# Tuning a nanobody against the helical face of YhjD

The site on YhjD, a protein from Bacillales, poses a problem of mixed chemistry. Its helices expose hydrophobic side chains among amides, hydroxyls and positively charged arginines, so a binder has to cover the greasy patches without stranding the polar groups beside them.

Target sequence: MTRIPEHDRNMIEKAIYLPMVITIFNLDLAVIEKSSFKLKKPYQELVEEALRIVQQELTVVRSFLRKENIKVSEMKRDKDFTMYSFIYKGFEEHHNYFNPRLRNKTEELLAYYLVKRLYEQ

Starting nanobody sequence: QLQLQESGPGLVKPSETLSLTCTVSGGSISNNLYIWGWIRQPPGKGLEWIGHIFYTGIFDYEPSLENRVTISVDTSKNQFSLKLSSVTAADTAVYYCARDDLLDDYDHRGQGTLVTVSS

This is the structural model for those sequences.
Amino acid sequence: MTRIPEHDRNMIEKAIYLPMVITIFNLDLAVIEKSSFKLKKPYQELVEEALRIVQQELTVVRSFLRKENIKVSEMKRDKDFTMYSFIYKGFEEHHNYFNPRLRNKTEELLAYYLVKRLYEQ
Amino acid sequence: QLQLQESGPGLVKPSETLSLTCTVSGGSISNNLYIWGWIRQPPGKGLEWIGHIFYTGIFDYEPSLENRVTISVDTSKNQFSLKLSSVTAADTAVYYCARDDLLDDYDHRGQGTLVTVSS
């Protein structure tokens, strides 16, 4: 049984995924800049806006984690798994994430921040 | 090699504004993967986080300080700055500027500069 409430777990997982999303958007901006697109600016602006929104959300997530005295760290990674340490109110938990699942979730978040968020009401 | 250097007055009078600048050399401040931060260590105490900023202007501050803190970036000078208003003796500390690579570990920081709040 986990000691960590669902809301706090969701925020911890955002602290894992949002940096991955930022990293990919930053790489994509470099690709667009060097590309053969006829008119690059609209594509750059789409990715830049999504990037700013993810950065803003990461700031909120880190403020929450700091306020709640929660620490998240990558401990080790191999080809199949990445292990994270969660320190929560003085207790340490180790969580092992399946790398293809991390990748699939990151891709889902990329799609969300680029396009799908615009259709939510 | 990336270097961060704090500069500014080492003595500030109570009620005035503490103002520090961090000059980044050996690398660009304009990087979406890095957060630029200020931390401090009061005498005999541990490190305290003050705040941080992306070069694009997105920031966060320590809640107990947020009404007195402003962190700014000047990309043309490859610098970022700290202003802490209405200082008291409790603000006496060694101030460090730092780079955070999204893991919030501050493993790249300056040598620090002592700021004393005194009449």

The structures and binding changes described here were all predicted by computation rather than observed in experiments. Each variant was built on, and compared with, the best design so far, called the parent. Residues are numbered sequentially along each chain, not by an antibody scheme.

## 1. N32->L

The CDR1 mutation N32->L ranked far worse than the parent. The asparagine had hydrogen-bonded to target N26, rested against L51 and made a backbone hydrogen bond with Q55. The variant could not be placed reliably, but leucine's inability to form side-chain hydrogen bonds is a plausible cause.

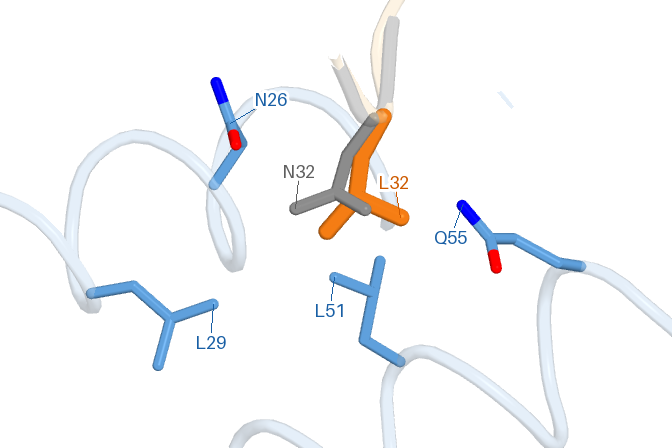
N32->L is overlaid on the parent's pose, with the old side chain gray, the new one orange and target N26, L29, L51 and Q55 blue. The close-ups each come from a single predicted structure, whose polar contacts are dashed; the text counts only contacts that most of the models share.

## 2. D60->N

With D60->N in CDR2, the modelled interaction got much weaker. The aspartate had touched target T59, hydrogen-bonded to S63 and formed a salt bridge with R66. No dependable structure emerged, though asparagine keeps the shape while dropping the charge, which suggests that the salt bridge mattered.

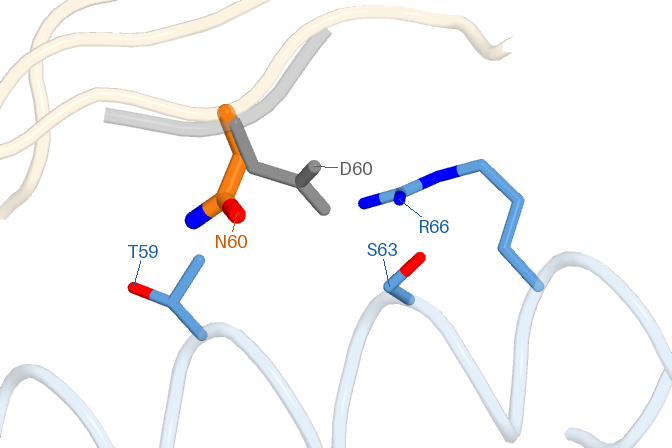
D60->N is superimposed on the parent's pose beside target T59, S63 and R66.

## 3. I35->V

I35->V, in CDR1, came out behind in the prediction. The isoleucine had only grazed target R62, and the variant's placement was uncertain, so the contacts did not explain the loss.

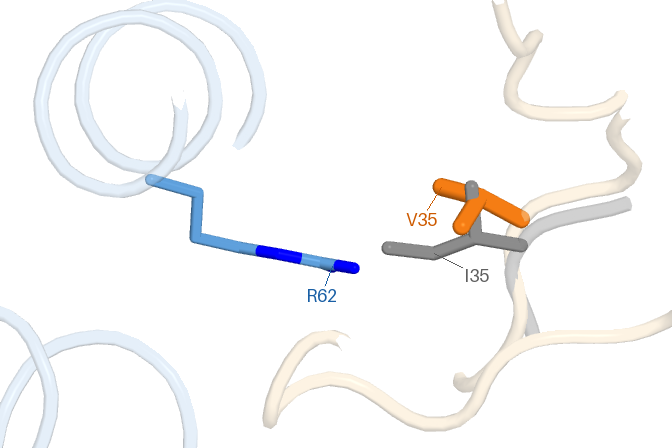
I35->V is shown with target R62.

## 4. H52->Q/I58->H

The CDR2 pair H52->Q/I58->H was predicted to diminish binding sharply. Binder H52 had just brushed target R66, whereas I58 had lain against target R52, Q55 and Q56. A polar ring may have fitted poorly where isoleucine sat, but with simultaneous mutations and no trustworthy pose, neither could be blamed alone.

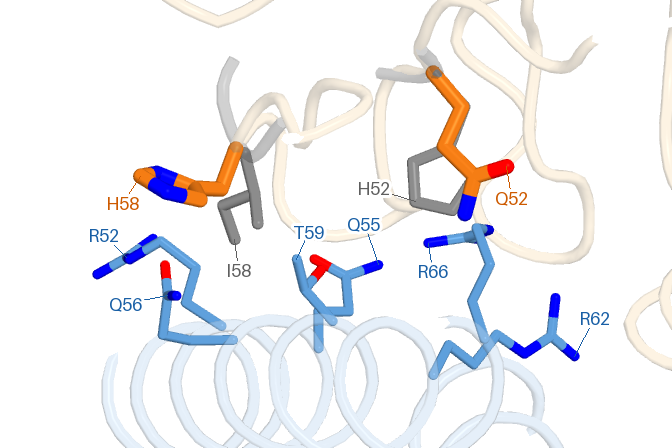
H52->Q/I58->H is laid over the parent's pose with target R52, Q55, Q56, T59, R62 and R66.

## 5. D100->P

In CDR3, D100->P ranked worse. The aspartate had formed a salt bridge with target R62. Proline carries no charge and restricts the backbone, and either property could have hurt; the modelled complex was too uncertain to tell.

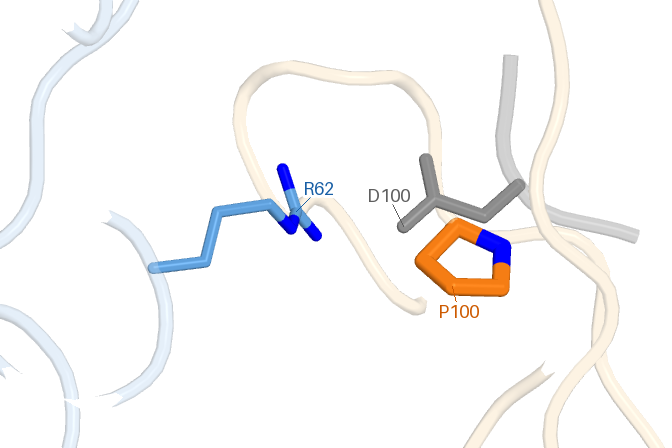
D100->P appears beside target R62.

## 6. F54->W

With F54->W in CDR2, the modelled interaction got much stronger. Phenylalanine had leaned on target Q55, and tryptophan kept that contact while adding a hydrogen bond to target T59. Its indole probably suited this spot by combining a broad face with an NH donor.

Nearby, binder T56 gained contact with target R52 and binder I58 with target T59, while binder L33 lost touch with target T23. This variant became the parent.

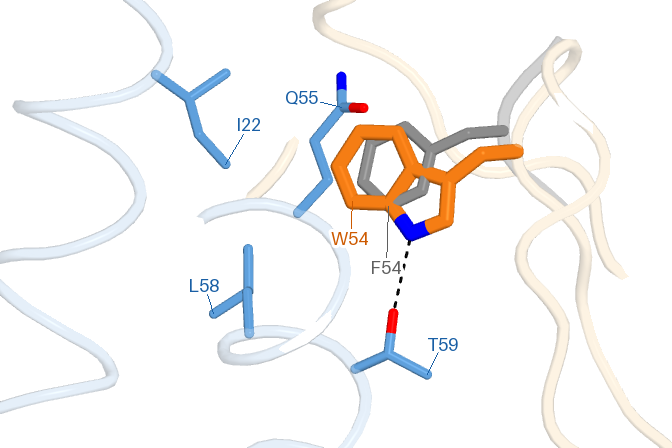
F54->W is shown among target I22, Q55, L58 and T59.

## 7. D100->E/L103->Y

The CDR3 pair D100->E/L103->Y came out ahead in the prediction. Glutamate preserved the salt bridge to target R62. Leucine had scarcely reached target R62 and V72, whereas tyrosine settled against target P19 and hydrogen-bonded to the backbone of I16. Binder D101 also gained a backbone hydrogen bond with target R62.

The tyrosine's new contacts offer a tempting explanation, but neither mutation was tested alone. Both were carried forward.

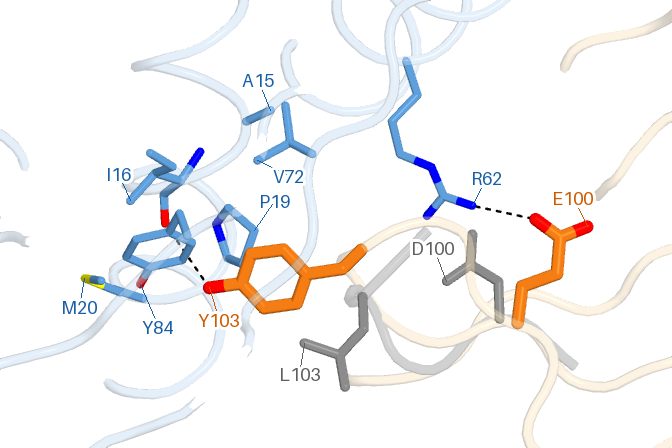
D100->E/L103->Y is drawn with target residues including I16, P19, R62 and V72.

## 8. W54->A

W54->A ranked far worse than the new parent. Tryptophan had covered target Q55 and hydrogen-bonded to T59. The variant had no convincing pose, but a methyl group presumably could neither fill the indole's space nor replace its bond.

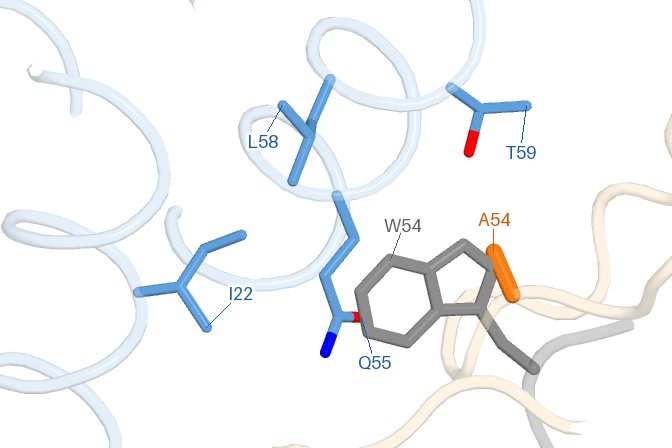
W54->A is placed on the parent's pose near target I22, Q55, L58 and T59.

## 9. I58->Y

Predicted binding diminished greatly with I58->Y. In the parent, this CDR2 isoleucine had nestled against target Q56 and T59. Tyrosine may have been too bulky to sit so close to the helix, although no reliable structure was available to check this.

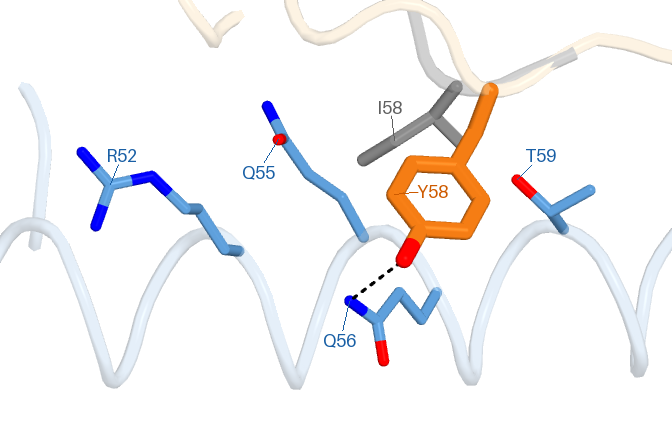
I58->Y is shown against target R52, Q55, Q56 and T59.

## 10. W54->Y

W54->Y came out far behind in the prediction. Tyrosine still lay against target Q55 but lacked tryptophan's hydrogen bond to T59, and binder N32 lost its packing against target N26. An aromatic ring bearing a donor was apparently not enough, perhaps because tyrosine holds that donor in a different place.

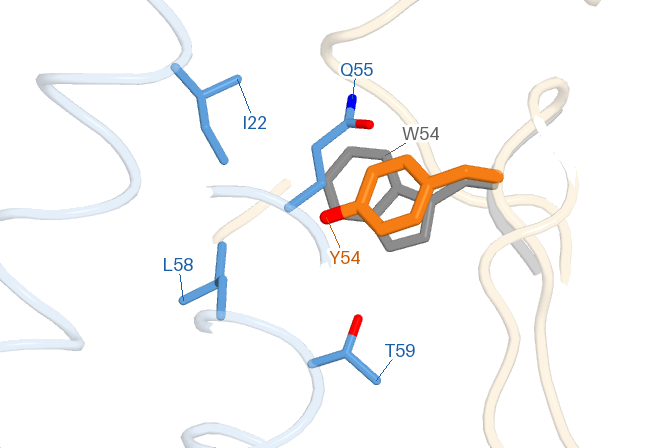
W54->Y appears with target I22, Q55, L58 and T59.

## 11. L33->R

The CDR1 mutation L33->R made the modelled interaction much weaker. Leucine had contacted target I22 and N26, while arginine kept only N26. Losing the hydrophobic contact probably hurt, as may bringing a positive charge to an arginine-rich surface.

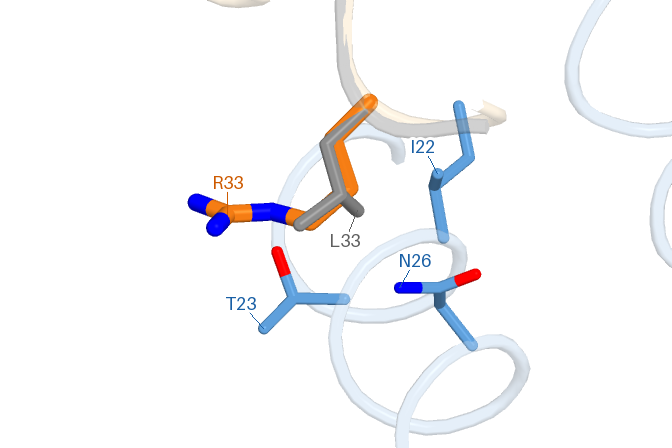
L33->R is drawn beside target I22, T23 and N26.

## 12. D104->G

D104->G, in CDR3, was predicted to boost binding. The aspartate had pressed against target R62, formed a salt bridge with it and made a backbone hydrogen bond with K71. Glycine merely skimmed R62.

These lost contacts did not explain the gain. Glycine may have relaxed the loop or eased repulsion among its acidic residues. The variant became the parent.

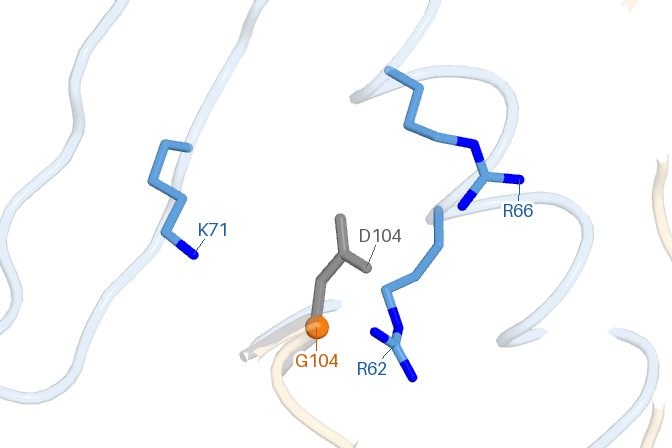
D104->G is shown near target R62, R66 and K71.

## 13. I58->A

I58->A ranked far worse. Where isoleucine had spanned target Q56 and T59, alanine reached only Q56. Binder L33 also parted from target I22, and binder L102 from target L58, suggesting that isoleucine helped seat the other loops as well as its own.

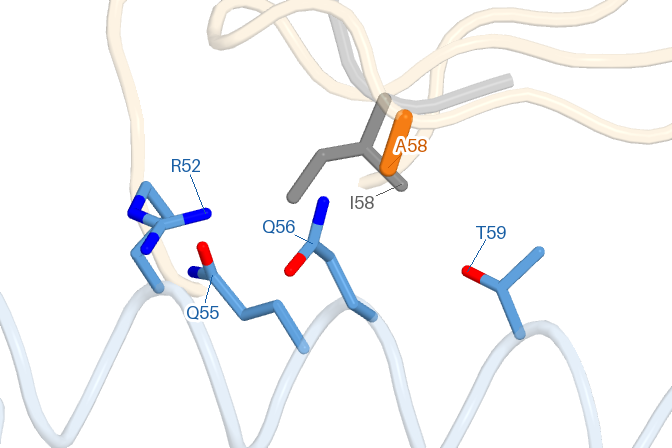
I58->A appears alongside target R52, Q55, Q56 and T59.

## 14. W54->L

With W54->L, the modelled interaction became far weaker. In this parent, tryptophan had rested on target Q55 and L58 and hydrogen-bonded to T59. Leucine retained only Q55, and binder L33 lost contact with target I22. Hydrophobicity seemed insufficient without the indole's reach and donor.

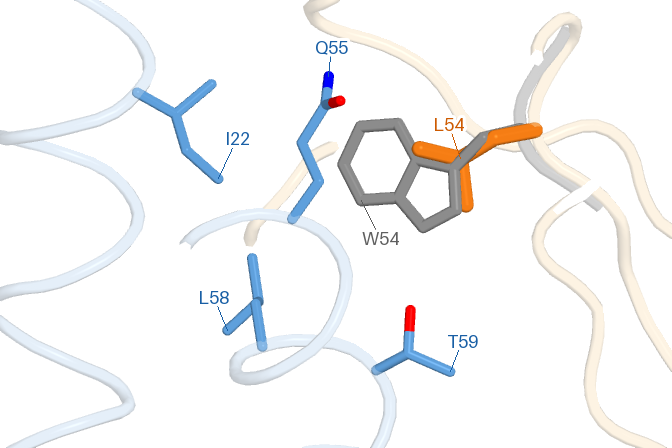
W54->L is drawn among target I22, Q55, L58 and T59.

## 15. D60->E

D60->E came out behind in the prediction. Glutamate kept the hydrogen bond to target S63 and the salt bridge with R66, and even added packing against S63. The contacts therefore left the result unexplained, though the longer side chain may have been costlier to hold in place.

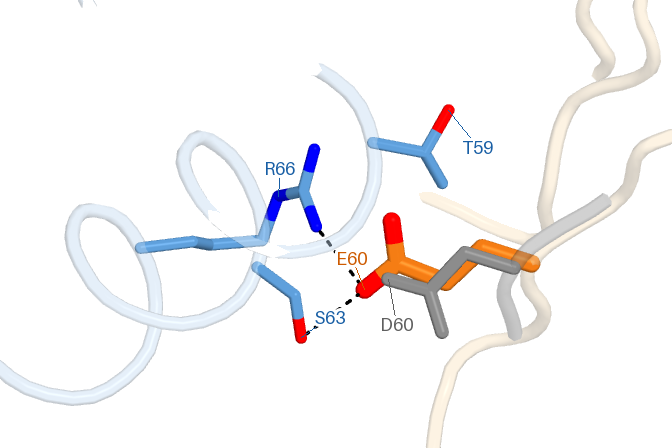
D60->E is shown with target T59, S63 and R66.

## 16. L33->S/I58->S

L33->S/I58->S was predicted to diminish binding substantially. Binder S33 traded leucine's packing against target I22 and N26 for a hydrogen bond to N26, while binder S58 hardly reached target Q56 and T59, where isoleucine had rested.

Binder N32 gained a hydrogen bond to target Q55 but lost its packing against N26. Binder L102 separated from target L58, and the salt bridge between binder D105 and target K71 disappeared. The new hydrogen bonds apparently could not offset these losses, though each mutation's share remained unknown.

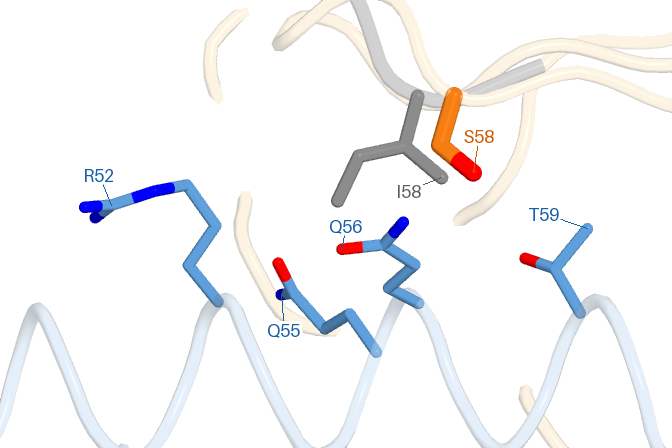
The I58->S mutation is shown with target R52, Q55, Q56 and T59.

## 17. L33->F/D105->I

L33->F/D105->I, spanning CDR1 and CDR3, ranked far worse. Phenylalanine lay against target T23 and N26 instead of I22 and N26. Isoleucine gave up aspartate's salt bridge with target K71 and found no lasting partner.

Binder N32 swapped its backbone hydrogen bond with target Q55 for another to the same residue, and binder I58 gained contact there too. Either mutation, or both, could have caused the decline.

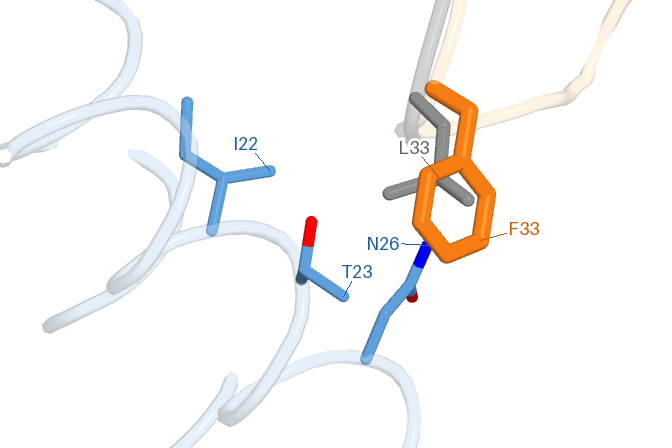
The L33->F mutation appears beside target I22, T23 and N26.

## The best design

The best design was variant 12, which carried F54->W/D100->E/L103->Y/D104->G. It ranked far better than the start, and its interface was predicted with confidence.

Final nanobody sequence: QLQLQESGPGLVKPSETLSLTCTVSGGSISNNLYIWGWIRQPPGKGLEWIGHIWYTGIFDYEPSLENRVTISVDTSKNQFSLKLSSVTAADTAVYYCAREDLYGDYDHRGQGTLVTVSS

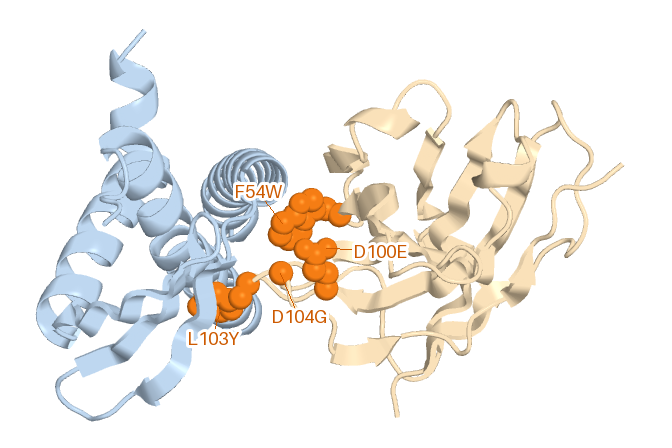
The whole complex is shown with the target pale blue, the binder pale orange and the side chains that differ from the start as orange spheres.

## What this target wants from a binder

In CDR2, the predictions most clearly favored tryptophan at position 54, lying on target Q55 and L58 and hydrogen-bonding to T59. Phenylalanine, tyrosine, leucine and alanine all fell far short. Position 58 favored the medium-sized, branched isoleucine against target Q56 and T59, over both tyrosine and alanine. Position 60 favored a short acid facing target S63 and R66, and fared worse when lengthened and far worse when neutralized.

In CDR1, the predictions preferred an amide at 32 for hydrogen bonds to target N26 and R52, leucine at 33 against target I22, and isoleucine over valine at 35. Elsewhere in the final model, binder Y55 and T56 contacted target R52, and framework W49 leaned on target R66.

In CDR3, binder L102 covered target P19, I22 and L58, binder Y103 joined it on P19, and binder D105 paired with target K71. Y103 and E100 were favored only as a pair, and the E100 salt bridge was not among the final contacts. Glycine was preferred to aspartate at 104, so even on this basic surface, not every salt bridge was worth keeping.

The predictions argued against leucine at binder position 32, arginine at 33, proline at 100 and the size changes tried at 54, 58 and 60. They favored closely fitting hydrophobic side chains, with polar groups placed where the helices offered them a partner.